# Supplementary Note: Single and Paired Changes in a Nanobody Directed at a Cupin-Domain Protein

The target is the (S)-ureidoglycine aminohydrolase cupin domain-containing protein from Pseudonocardia.

Target sequence: MSQLLGNAFSAELDWKPKTPTLRTGARYLDSLTADTAVDVWGAEVGEYEGVTADEIFVVLEGKAEVTFHRTGETIVIGPGDIVRLFAGDTDTWRTIETIRKVSFYVPPVESGS

Starting binder, a nanobody numbered sequentially along the chain: EVQLVESGGGQVETGGSLRLSCQASGSILRLNFVAWFRQRPGKEREFVATIAPKTSTTTYGSSVKGRFTISRDNAKSTVYLQMNSLKPEDTAVYYCYARRFSEDSWGQGTQVTVSS

Modelled complex:
Amino acid sequence: MSQLLGNAFSAELDWKPKTPTLRTGARYLDSLTADTAVDVWGAEVGEYEGVTADEIFVVLEGKAEVTFHRTGETIVIGPGDIVRLFAGDTDTWRTIETIRKVSFYVPPVESGS
Amino acid sequence: EVQLVESGGGQVETGGSLRLSCQASGSILRLNFVAWFRQRPGKEREFVATIAPKTSTTTYGSSVKGRFTISRDNAKSTVYLQMNSLKPEDTAVYYCYARRFSEDSWGQGTQVTVSS
């Protein structure tokens, strides 16, 4: 078994429609333990809503605005940004330049919020 | 695409209990995330509870913690929401949500009505 899981920049994504006008895509790389996973993810230019999970991601390419609905906060993300998402929220992604990111799904933390 | 079917909604008096079920097509162990959300009248959809697909670690929204319990039965490909000590403010359409990688699905929802 190779210790090299893949290349986050060149991985071929399995693109599927998210809305009638934009696609998102993913390539699953490996699951190292229970409730953890690594994928490479992408989103085309456009706007869509999603649900947050427990995740850390690093943006490799692109630019987007992400608005978190519980707080109303908007962040702007681009290459090199590292973001921690927590389960229990929804968000709106406004992708300005096609996004490519590597995502690490992590065990949830208990939340009373 | 994962198909989700909720059931178990209905009308109940304050202080009562209901158990919601969400049956998923295929194995819930292949999902990255599974959760219950609800939409109260005139409000946005809000988080209720989630259970980790493999470890069964649970997380609850603050308004339901201590009263609601999420659980699962992998053999039946079903996620449950046990709702105890129900209050009128729990009146909502309850939705099951699941995600596998970048693909997500919502159920059609089940109405819960809690009378005074």

Every structure and every statement about binding below is a prediction computed from modelled interfaces; nothing here has been measured.

## 1. A52->G

The change is A52->G, in CDR2 of the binder. It is predicted to render the binder neither more nor less potent at binding the target, so the starting design remains the running best. A52 rests its small side chain against P108 of the target. G52 has no side chain to offer, and the model shows no lasting contact from this position. A single methyl group is a small thing to lose, which probably explains why the prediction hardly moves.

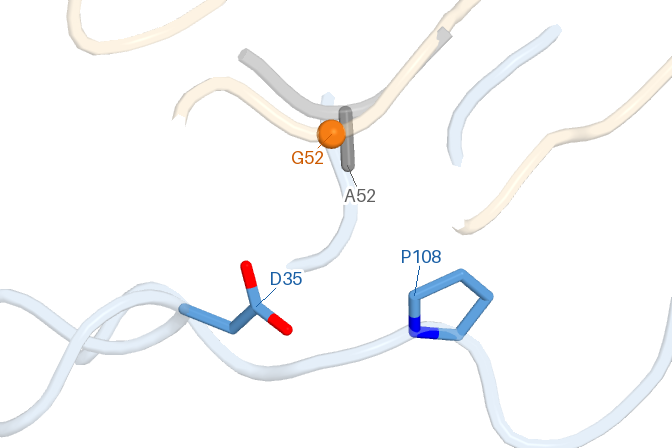
Close-up of A52->G, with the old side chain in gray, the new residue in orange and target residues D35 and P108 in blue. Only one of the repeated predictions is pictured each time, with dashes for its possible hydrogen bonds; the text counts only contacts that most of the models share.

## 2. R99->I and D104->N

Two CDR3 changes are made together: R99->I and D104->N. Seemingly, the double variant's predicted affinity for the target is far lower than that of the running best, and neither change is kept. In the running best, the side chain of R99 hydrogen-bonds to the backbone of target V51, while D104 forms a salt bridge with target K18. I99 cannot hydrogen-bond through its side chain, and N104 is polar but uncharged. The model finds no placement of this variant that can be trusted, so its new contacts cannot be read. Losing two polar interactions at once is a plausible cause, but the pair does not show which loss matters more.

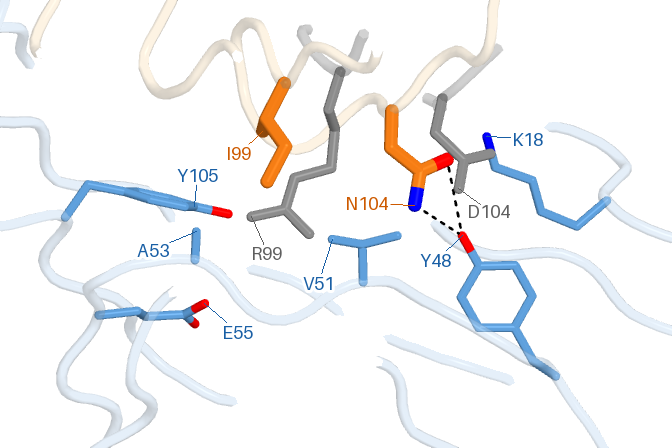
Close-up of R99->I and D104->N, with target residues K18, Y48, V51, A53, E55 and Y105.

## 3. P53->K and T55->H

Here two CDR2 residues change: P53->K and T55->H. By prediction, the pair renders the binder no more or less sticky toward the target, and the running best stays as it was. P53 has only a marginal contact with target D35, and K53 does little more, grazing A34 and D35. T55 starts out far busier, lying against D35 and hydrogen-bonding to it through both backbone and side chain. H55 keeps no lasting contact. The binder also settles somewhat differently on the target, so the old and new contacts are not a like-for-like comparison. They do not explain why losing the T55 interactions costs nothing in the prediction.

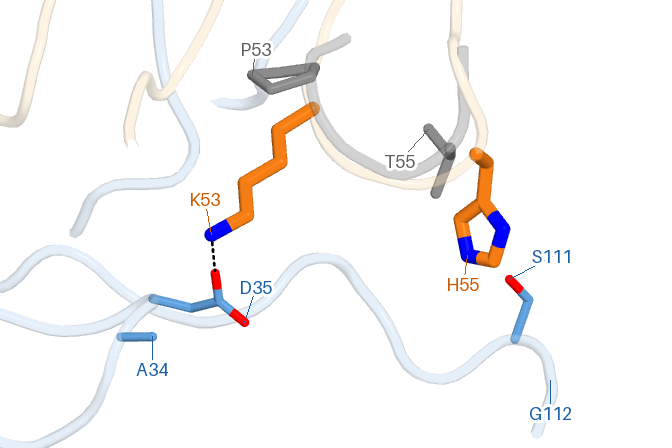
Close-up of P53->K and T55->H, with the old binder laid onto the new pose and target residues A34, D35, S111 and G112 drawn.

## 4. D104->W

The change is D104->W, in CDR3. With it, predicted binding comes out far weaker than for the running best, and D104 is retained. This residue supplies the salt bridge to target K18. Tryptophan is large, aromatic and uncharged, so it cannot replace that ionic interaction. The model again gives no reliable placement, and any contacts made by W104 remain unknown. Because this is a single change, the predicted loss belongs to position 104 itself. The likely reason is that a negative charge facing K18 has been removed.

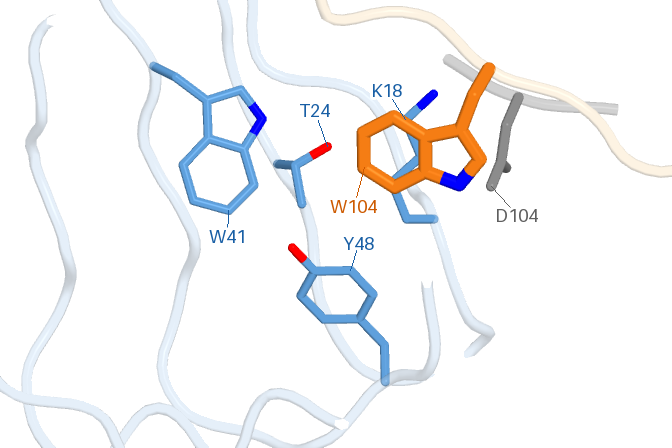
Close-up of D104->W, with target residues K18, T24, W41 and Y48.

## 5. F33->Y and Y97->R

This step pairs F33->Y in CDR1 with Y97->R in CDR3. Probably, the two changes leave the binder binding the target just as tightly, as far as the model can tell, and they are not carried forward. F33 lies against target V51, A53 and A87, a largely apolar patch, and Y97 also touches V51. In the variant, Y33 keeps V51 and adds T52 but loses the two alanines. R97 ends up near target K18, where two positive charges would be expected to repel. The binder adopts a different pose, however, and the listed contacts do not show what offsets this unfavorable pairing.

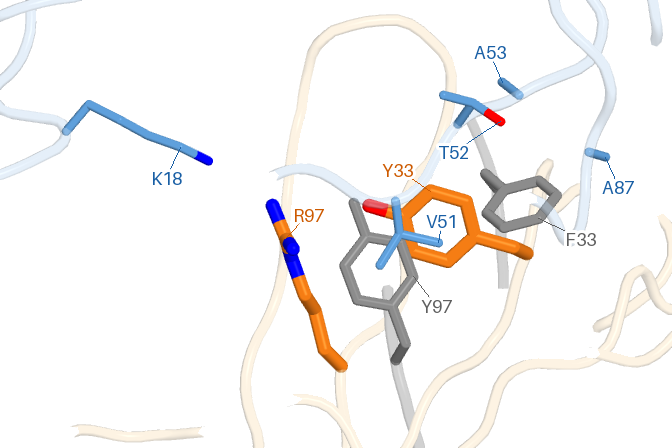
Close-up of F33->Y and Y97->R, with target residues K18, V51, T52, A53 and A87.

## 6. T57->L and D104->K

T57->L in CDR2 is combined with D104->K in CDR3. For the binder in complex with the target, the pair is predicted to be a strongly affinity-reducing change, and the running best is unchanged. T57 sits against target P108, and D104 holds its salt bridge with K18. No dependable pose emerges for the variant, so it is unclear what L57 would touch. At position 104, a positive charge replaces a negative one opposite a lysine, and repulsion is a reasonable inference. The effect of L57 alone cannot be separated from that reversal.

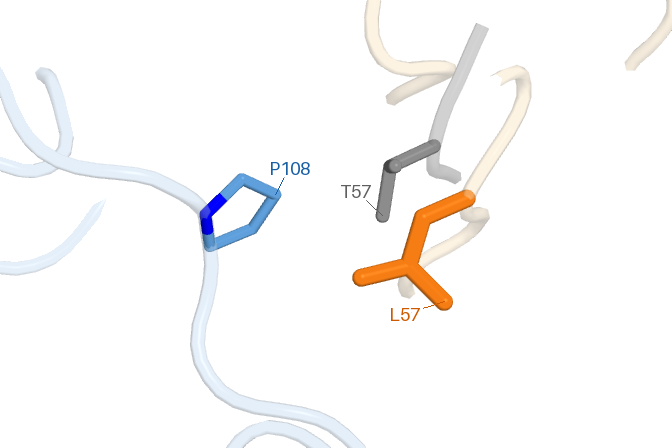
Close-up of T57->L, with target residue P108.

## 7. R30->S and T57->I

The changes are R30->S in CDR1 and T57->I in CDR2. Together they are predicted to render the binder more potent at binding the target, and both are carried forward into the new running best. Position 30 has no lasting contact with the target either as arginine or as serine. Position 57 does change: T57 touches only P108, whereas I57 reaches both P108 and E110. The neighboring T55 also gains a contact with target A34. A larger, more apolar side chain beside P108 may account for part of the gain, although R30->S was not tested separately and its share is unknown.

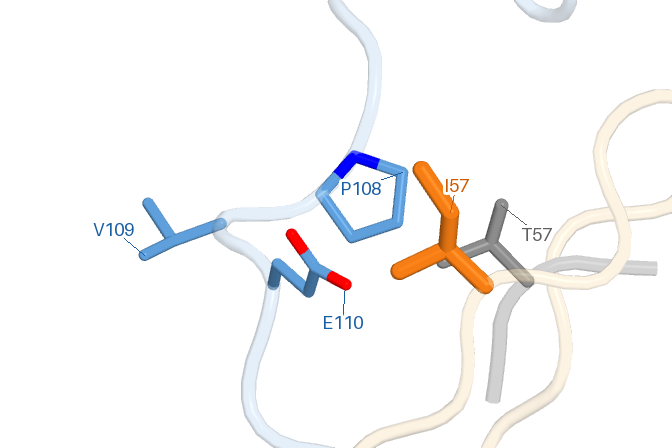
Close-up of T57->I, with target residues P108, V109 and E110.

## 8. T50->Q and R99->Y

T50->Q in CDR2 is made together with R99->Y in CDR3. Seemingly, this variant's predicted affinity for the target is lower than that of the running best, so T50 and R99 both stay. Position 50 has only a faint contact with target A87 before and after the change. R99 gives up its side-chain hydrogen bond to the backbone of V51, and Y99 turns to target Y105 instead, with a hydrogen bond and a ring contact. F33 gains V51 but loses A87, and S102 gains G25. Meanwhile, K54 loses both its backbone hydrogen bond to D35 and its side-chain contact there. The new tyrosine contacts apparently do not make up for these losses, though the two changes cannot be judged apart.

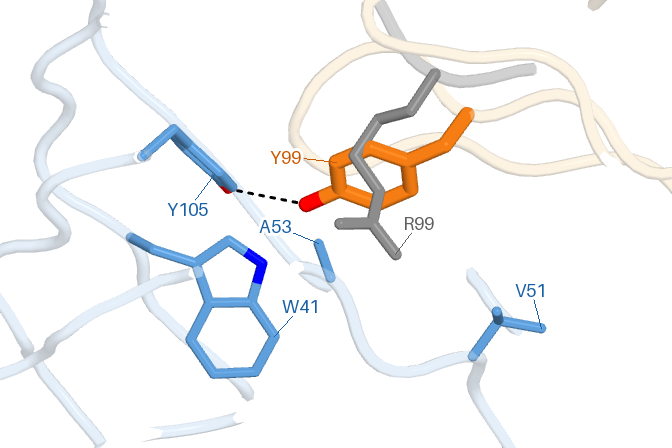
Close-up of R99->Y, with target residues W41, V51, A53 and Y105.

## 9. K54->E and Y97->L

The pair is K54->E in CDR2 and Y97->L in CDR3. In the model, it renders the binder less sticky toward the target, and neither change is kept. K54 sits against target D35 and hydrogen-bonds to it through its backbone. E54 instead brings a second negative charge close to D35, where repulsion is expected. Y97 touches V51, but L97 has no lasting target contact. The binder also moves: F101 gains A37 and Y105, while F33 loses A87, T55 loses A34 and E103 loses its contact with K16. The charge clash is a plausible contributor, but the loss of Y97 may be another.

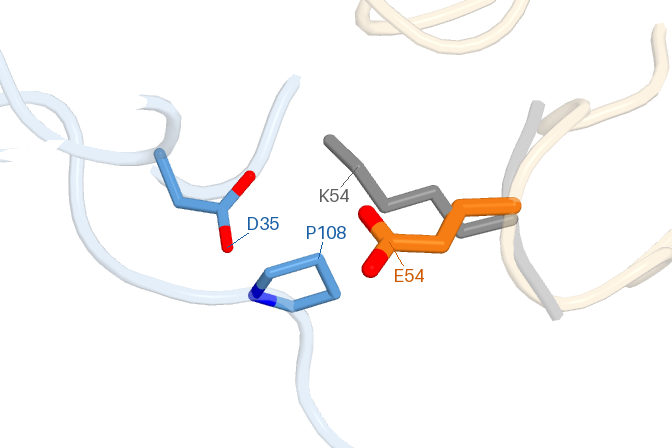
Close-up of K54->E, with the old binder laid onto the new pose and target residues D35 and P108 drawn.

## 10. P53->G

The change is P53->G, in CDR2. With it, predicted binding comes out stronger than for the running best, and G53 is carried forward. P53 only grazes target D35, and G53 has no lasting contact at all, so the benefit does not come from a new interaction at this position. The binder shifts on the target instead. R99 now also lies against A53, and F101 reaches D35. On the other side of the ledger, K54 loses its backbone hydrogen bond and its close contact with D35, T55 loses A34, and binder E44 comes near target E49, another negative charge. Glycine is more flexible than proline, which might let the loop settle differently, but the contacts alone do not settle the matter.

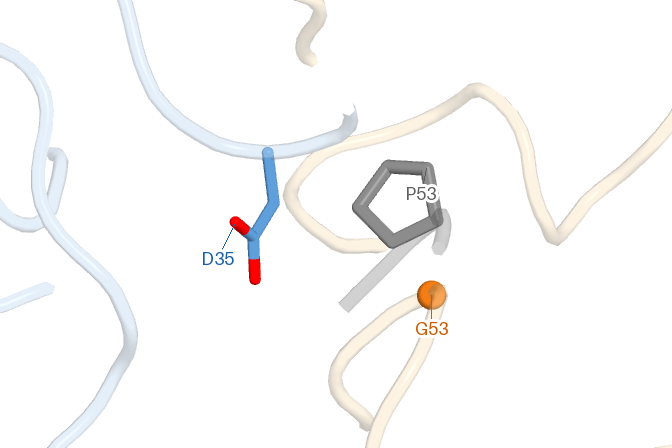
Close-up of P53->G, with target residue D35.

## 11. Y97->I

A single CDR3 residue changes: Y97->I. Probably, it leaves the binder binding the target far less tightly, according to the prediction, and Y97 is retained. Y97 touches target V51, while I97 makes no lasting contact. The binder also moves. N32 gains A53, and F47 gains V51 and T90, but F33 loses both A53 and A87, and F37 loses T90. Isoleucine is apolar but lacks tyrosine's aromatic ring and hydroxyl, and that may be why it fails to hold this pose. The ring need not be essential in every pose, since R97 accompanied an unchanged prediction when the binder sat differently.

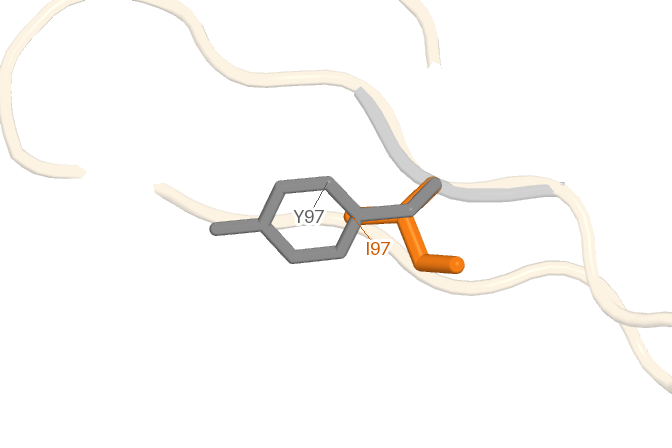
Close-up of Y97->I, with the old binder laid onto the new pose and no target residue close enough to be drawn.

## 12. K54->R and S56->G

Two CDR2 changes are combined: K54->R and S56->G. For the binder in complex with the target, the pair is predicted to be an affinity-enhancing change, and both residues join the running best. After the previous shift in pose, K54 has only slight contact with target A34 and D35. R54 lies firmly against D35 and forms a salt bridge with it. Position 56 has no lasting contact as serine or as glycine, while nearby A52 regains P108. The new ionic interaction with D35 is a likely contributor, but the separate effect of S56->G is not known.

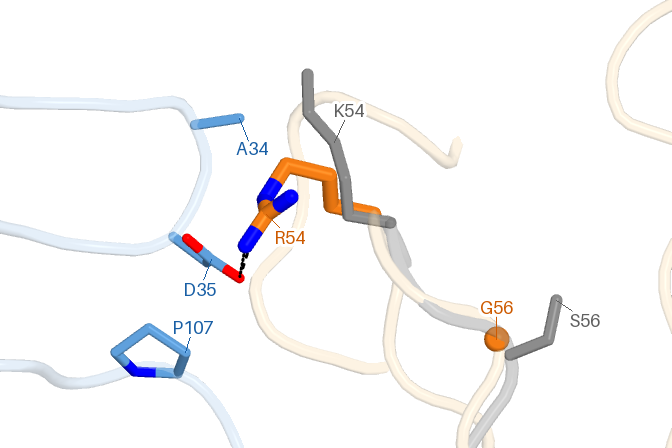
Close-up of K54->R and S56->G, with target residues A34, D35 and P107.

## 13. F33->M and S102->I

F33->M in CDR1 is paired with S102->I in CDR3. The two are predicted to render the binder far less potent at binding the target, and the running best stands. F33 fills a place beside target A53 and A87, whereas M33 makes only weak contact with V51 and T52. S102 begins with light contacts to A26, D39, W41 and Y105. I102 sits more firmly against A26, D39 and Y105, yet this extra contact brings no predicted benefit. R99 also loses A53. Losing the aromatic ring at position 33 may contribute, but so may putting an apolar side chain beside the charged D39.

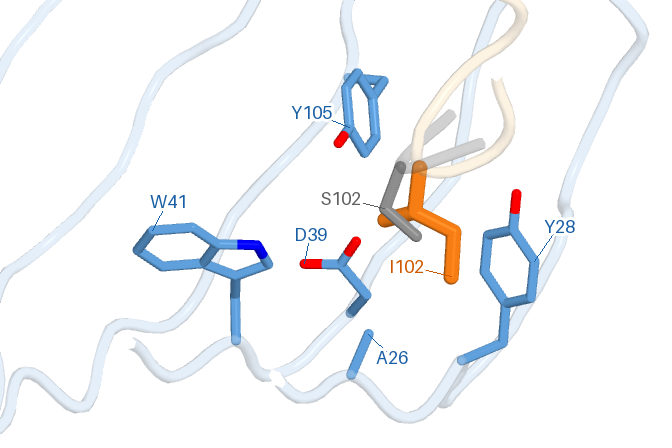
Close-up of S102->I, with target residues A26, Y28, D39, W41 and Y105.

## 14. R54->K and E103->D

The changes are R54->K in CDR2 and E103->D in CDR3. Seemingly, the variant's predicted affinity for the target is the same as that of the running best, which therefore keeps R54 and E103. K54 preserves what R54 does, lying against target D35 and forming a salt bridge with it. E103 has no lasting contact, while D103 gains a hydrogen bond to Y28. Lysine and arginine both carry a positive charge, which fits the unchanged outcome at position 54. The added hydrogen bond brings no visible gain.

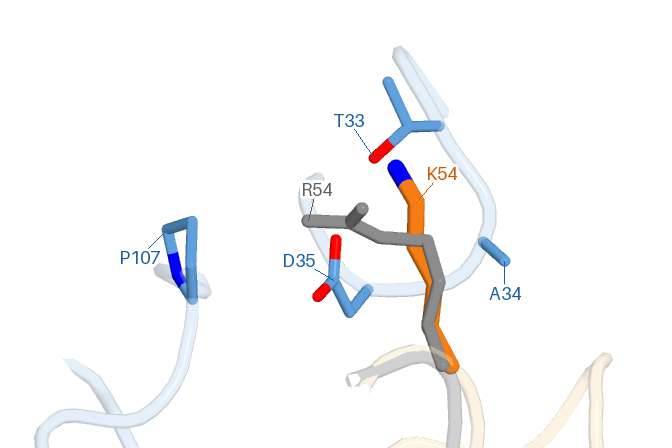
Close-up of R54->K, with target residues T33, A34, D35 and P107.

## 15. R54->K

Now R54->K is made alone. By prediction, it renders the binder no more or less sticky toward the target, and R54 stays in the running best. R54 touches D35 and forms a salt bridge with it. K54 this time lies against both A34 and D35, but no salt bridge is seen. The positive charge still sits near a negative one, which may be enough to keep the prediction level. Taken with the previous step, this suggests that either basic residue serves here.

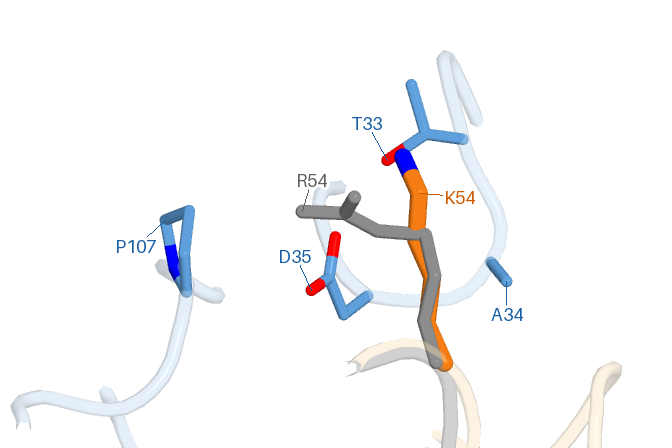
Close-up of R54->K as a single change, with target residues T33, A34, D35 and P107.

## 16. T50->S and F101->L

T50->S in CDR2 is combined with F101->L in CDR3. With these changes, predicted binding comes out stronger than for the running best, and both are carried forward. T50 has only a faint contact with target G88, and S50 has none that lasts. F101 spreads over Y28, A34, D35, T36, A37 and Y105. L101 keeps just Y28, A34 and Y105, but its backbone now hydrogen-bonds to Y105. N32 also gains a side-chain hydrogen bond to the backbone of A34 and lies against that residue, while E44 no longer sits near E49. A smaller apolar side chain seems sufficient at position 101, although the contribution of T50->S is not isolated.

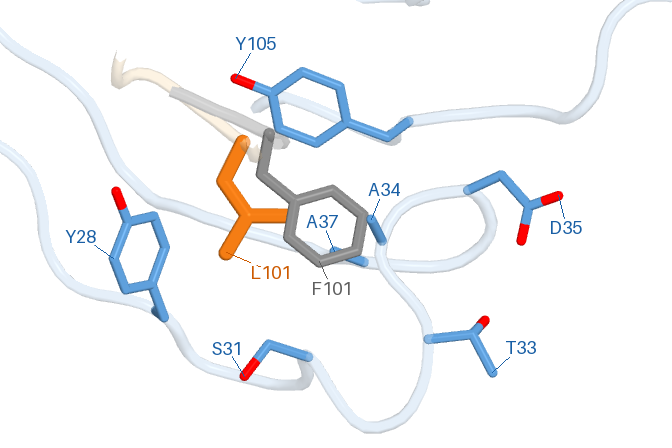
Close-up of F101->L, with target residues Y28, S31, T33, A34, D35, A37 and Y105.

## 17. R54->Y and I57->H

The pair is R54->Y and I57->H, both in CDR2. Probably, it leaves the binder binding the target less tightly, in the model's estimate, and neither change is kept. R54 touches T33 and D35 and holds the salt bridge with D35. Y54 keeps only T33. I57 covers P108 and E110, whereas H57 keeps only P108. E103 gains a salt bridge with K16, but N32 and L101 both lose A34, and S102 loses its hydrogen bond to Y28. Losing the positive charge opposite D35 is a plausible reason, with the weaker contact at position 57 as a possible second.

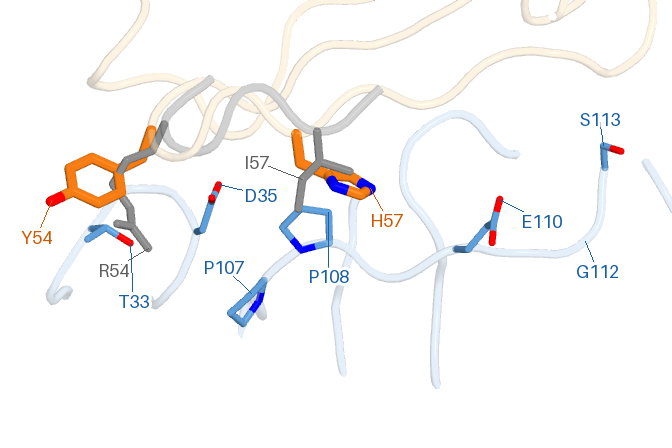
Close-up of R54->Y and I57->H, with target residues T33, D35, P107, P108, E110, G112 and S113.

## The best design and what the predictions favor

The overall best is the design reached at step 16. It carries R30->S, T50->S, P53->G, K54->R, S56->G, T57->I and F101->L, and it is predicted to bind far more strongly than the starting design.

Final binder sequence: EVQLVESGGGQVETGGSLRLSCQASGSILSLNFVAWFRQRPGKEREFVASIAGRTGITTYGSSVKGRFTISRDNAKSTVYLQMNSLKPEDTAVYYCYARRLSEDSWGQGTQVTVSS

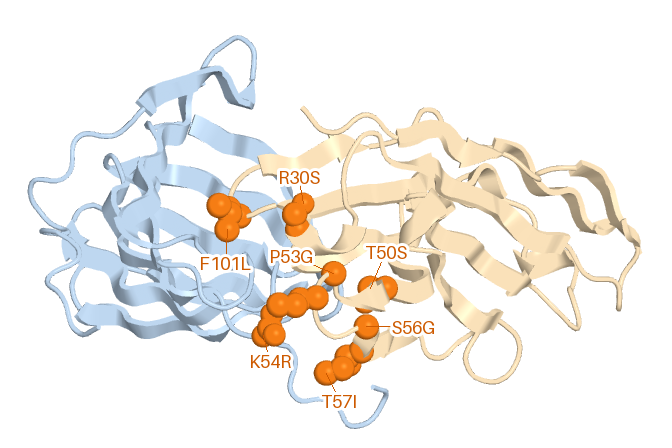
The whole final complex, with the target in pale blue, the binder in pale orange and the side chains that differ from the start shown as orange spheres.

The predictions favor a binder that matches apolar, acidic and basic parts of this target with different side chains. Around target V51, A53 and A87, they favor aromatic residues at binder positions 33 and 97. Y97->I alone is strongly unfavorable. The evidence at position 33 is less direct, because methionine there was tested only alongside S102->I. The exception is the F33->Y and Y97->R pair, which held level in a different pose.

Opposite target D35, position 54 should be basic. Lysine and arginine perform alike, while glutamate and tyrosine each appear in weaker pairs. Beside P108 and E110, isoleucine at position 57 is the best supported choice. Histidine belongs to a weaker pair, and leucine was never judged apart from a harmful partner.

In CDR3, D104 should remain acidic. Asparagine, tryptophan and lysine all accompany large predicted losses, and tryptophan does so alone. Its salt bridge with K18 belongs to the starting pose, however, and is not among the final design's main contacts. R99 is worth keeping for its hydrogen bond to the V51 backbone, although both replacements were tested in pairs. Leucine suits position 101, near Y28, A34 and Y105, and isoleucine at position 102 is best avoided, again with the doubt of a paired test.

Not every useful change adds a contact. Glycine at position 53 improves the prediction on its own while touching nothing, whereas glycine at position 52 makes no difference. The roles of S30, S50 and G56 remain open, since each arrived with a partner.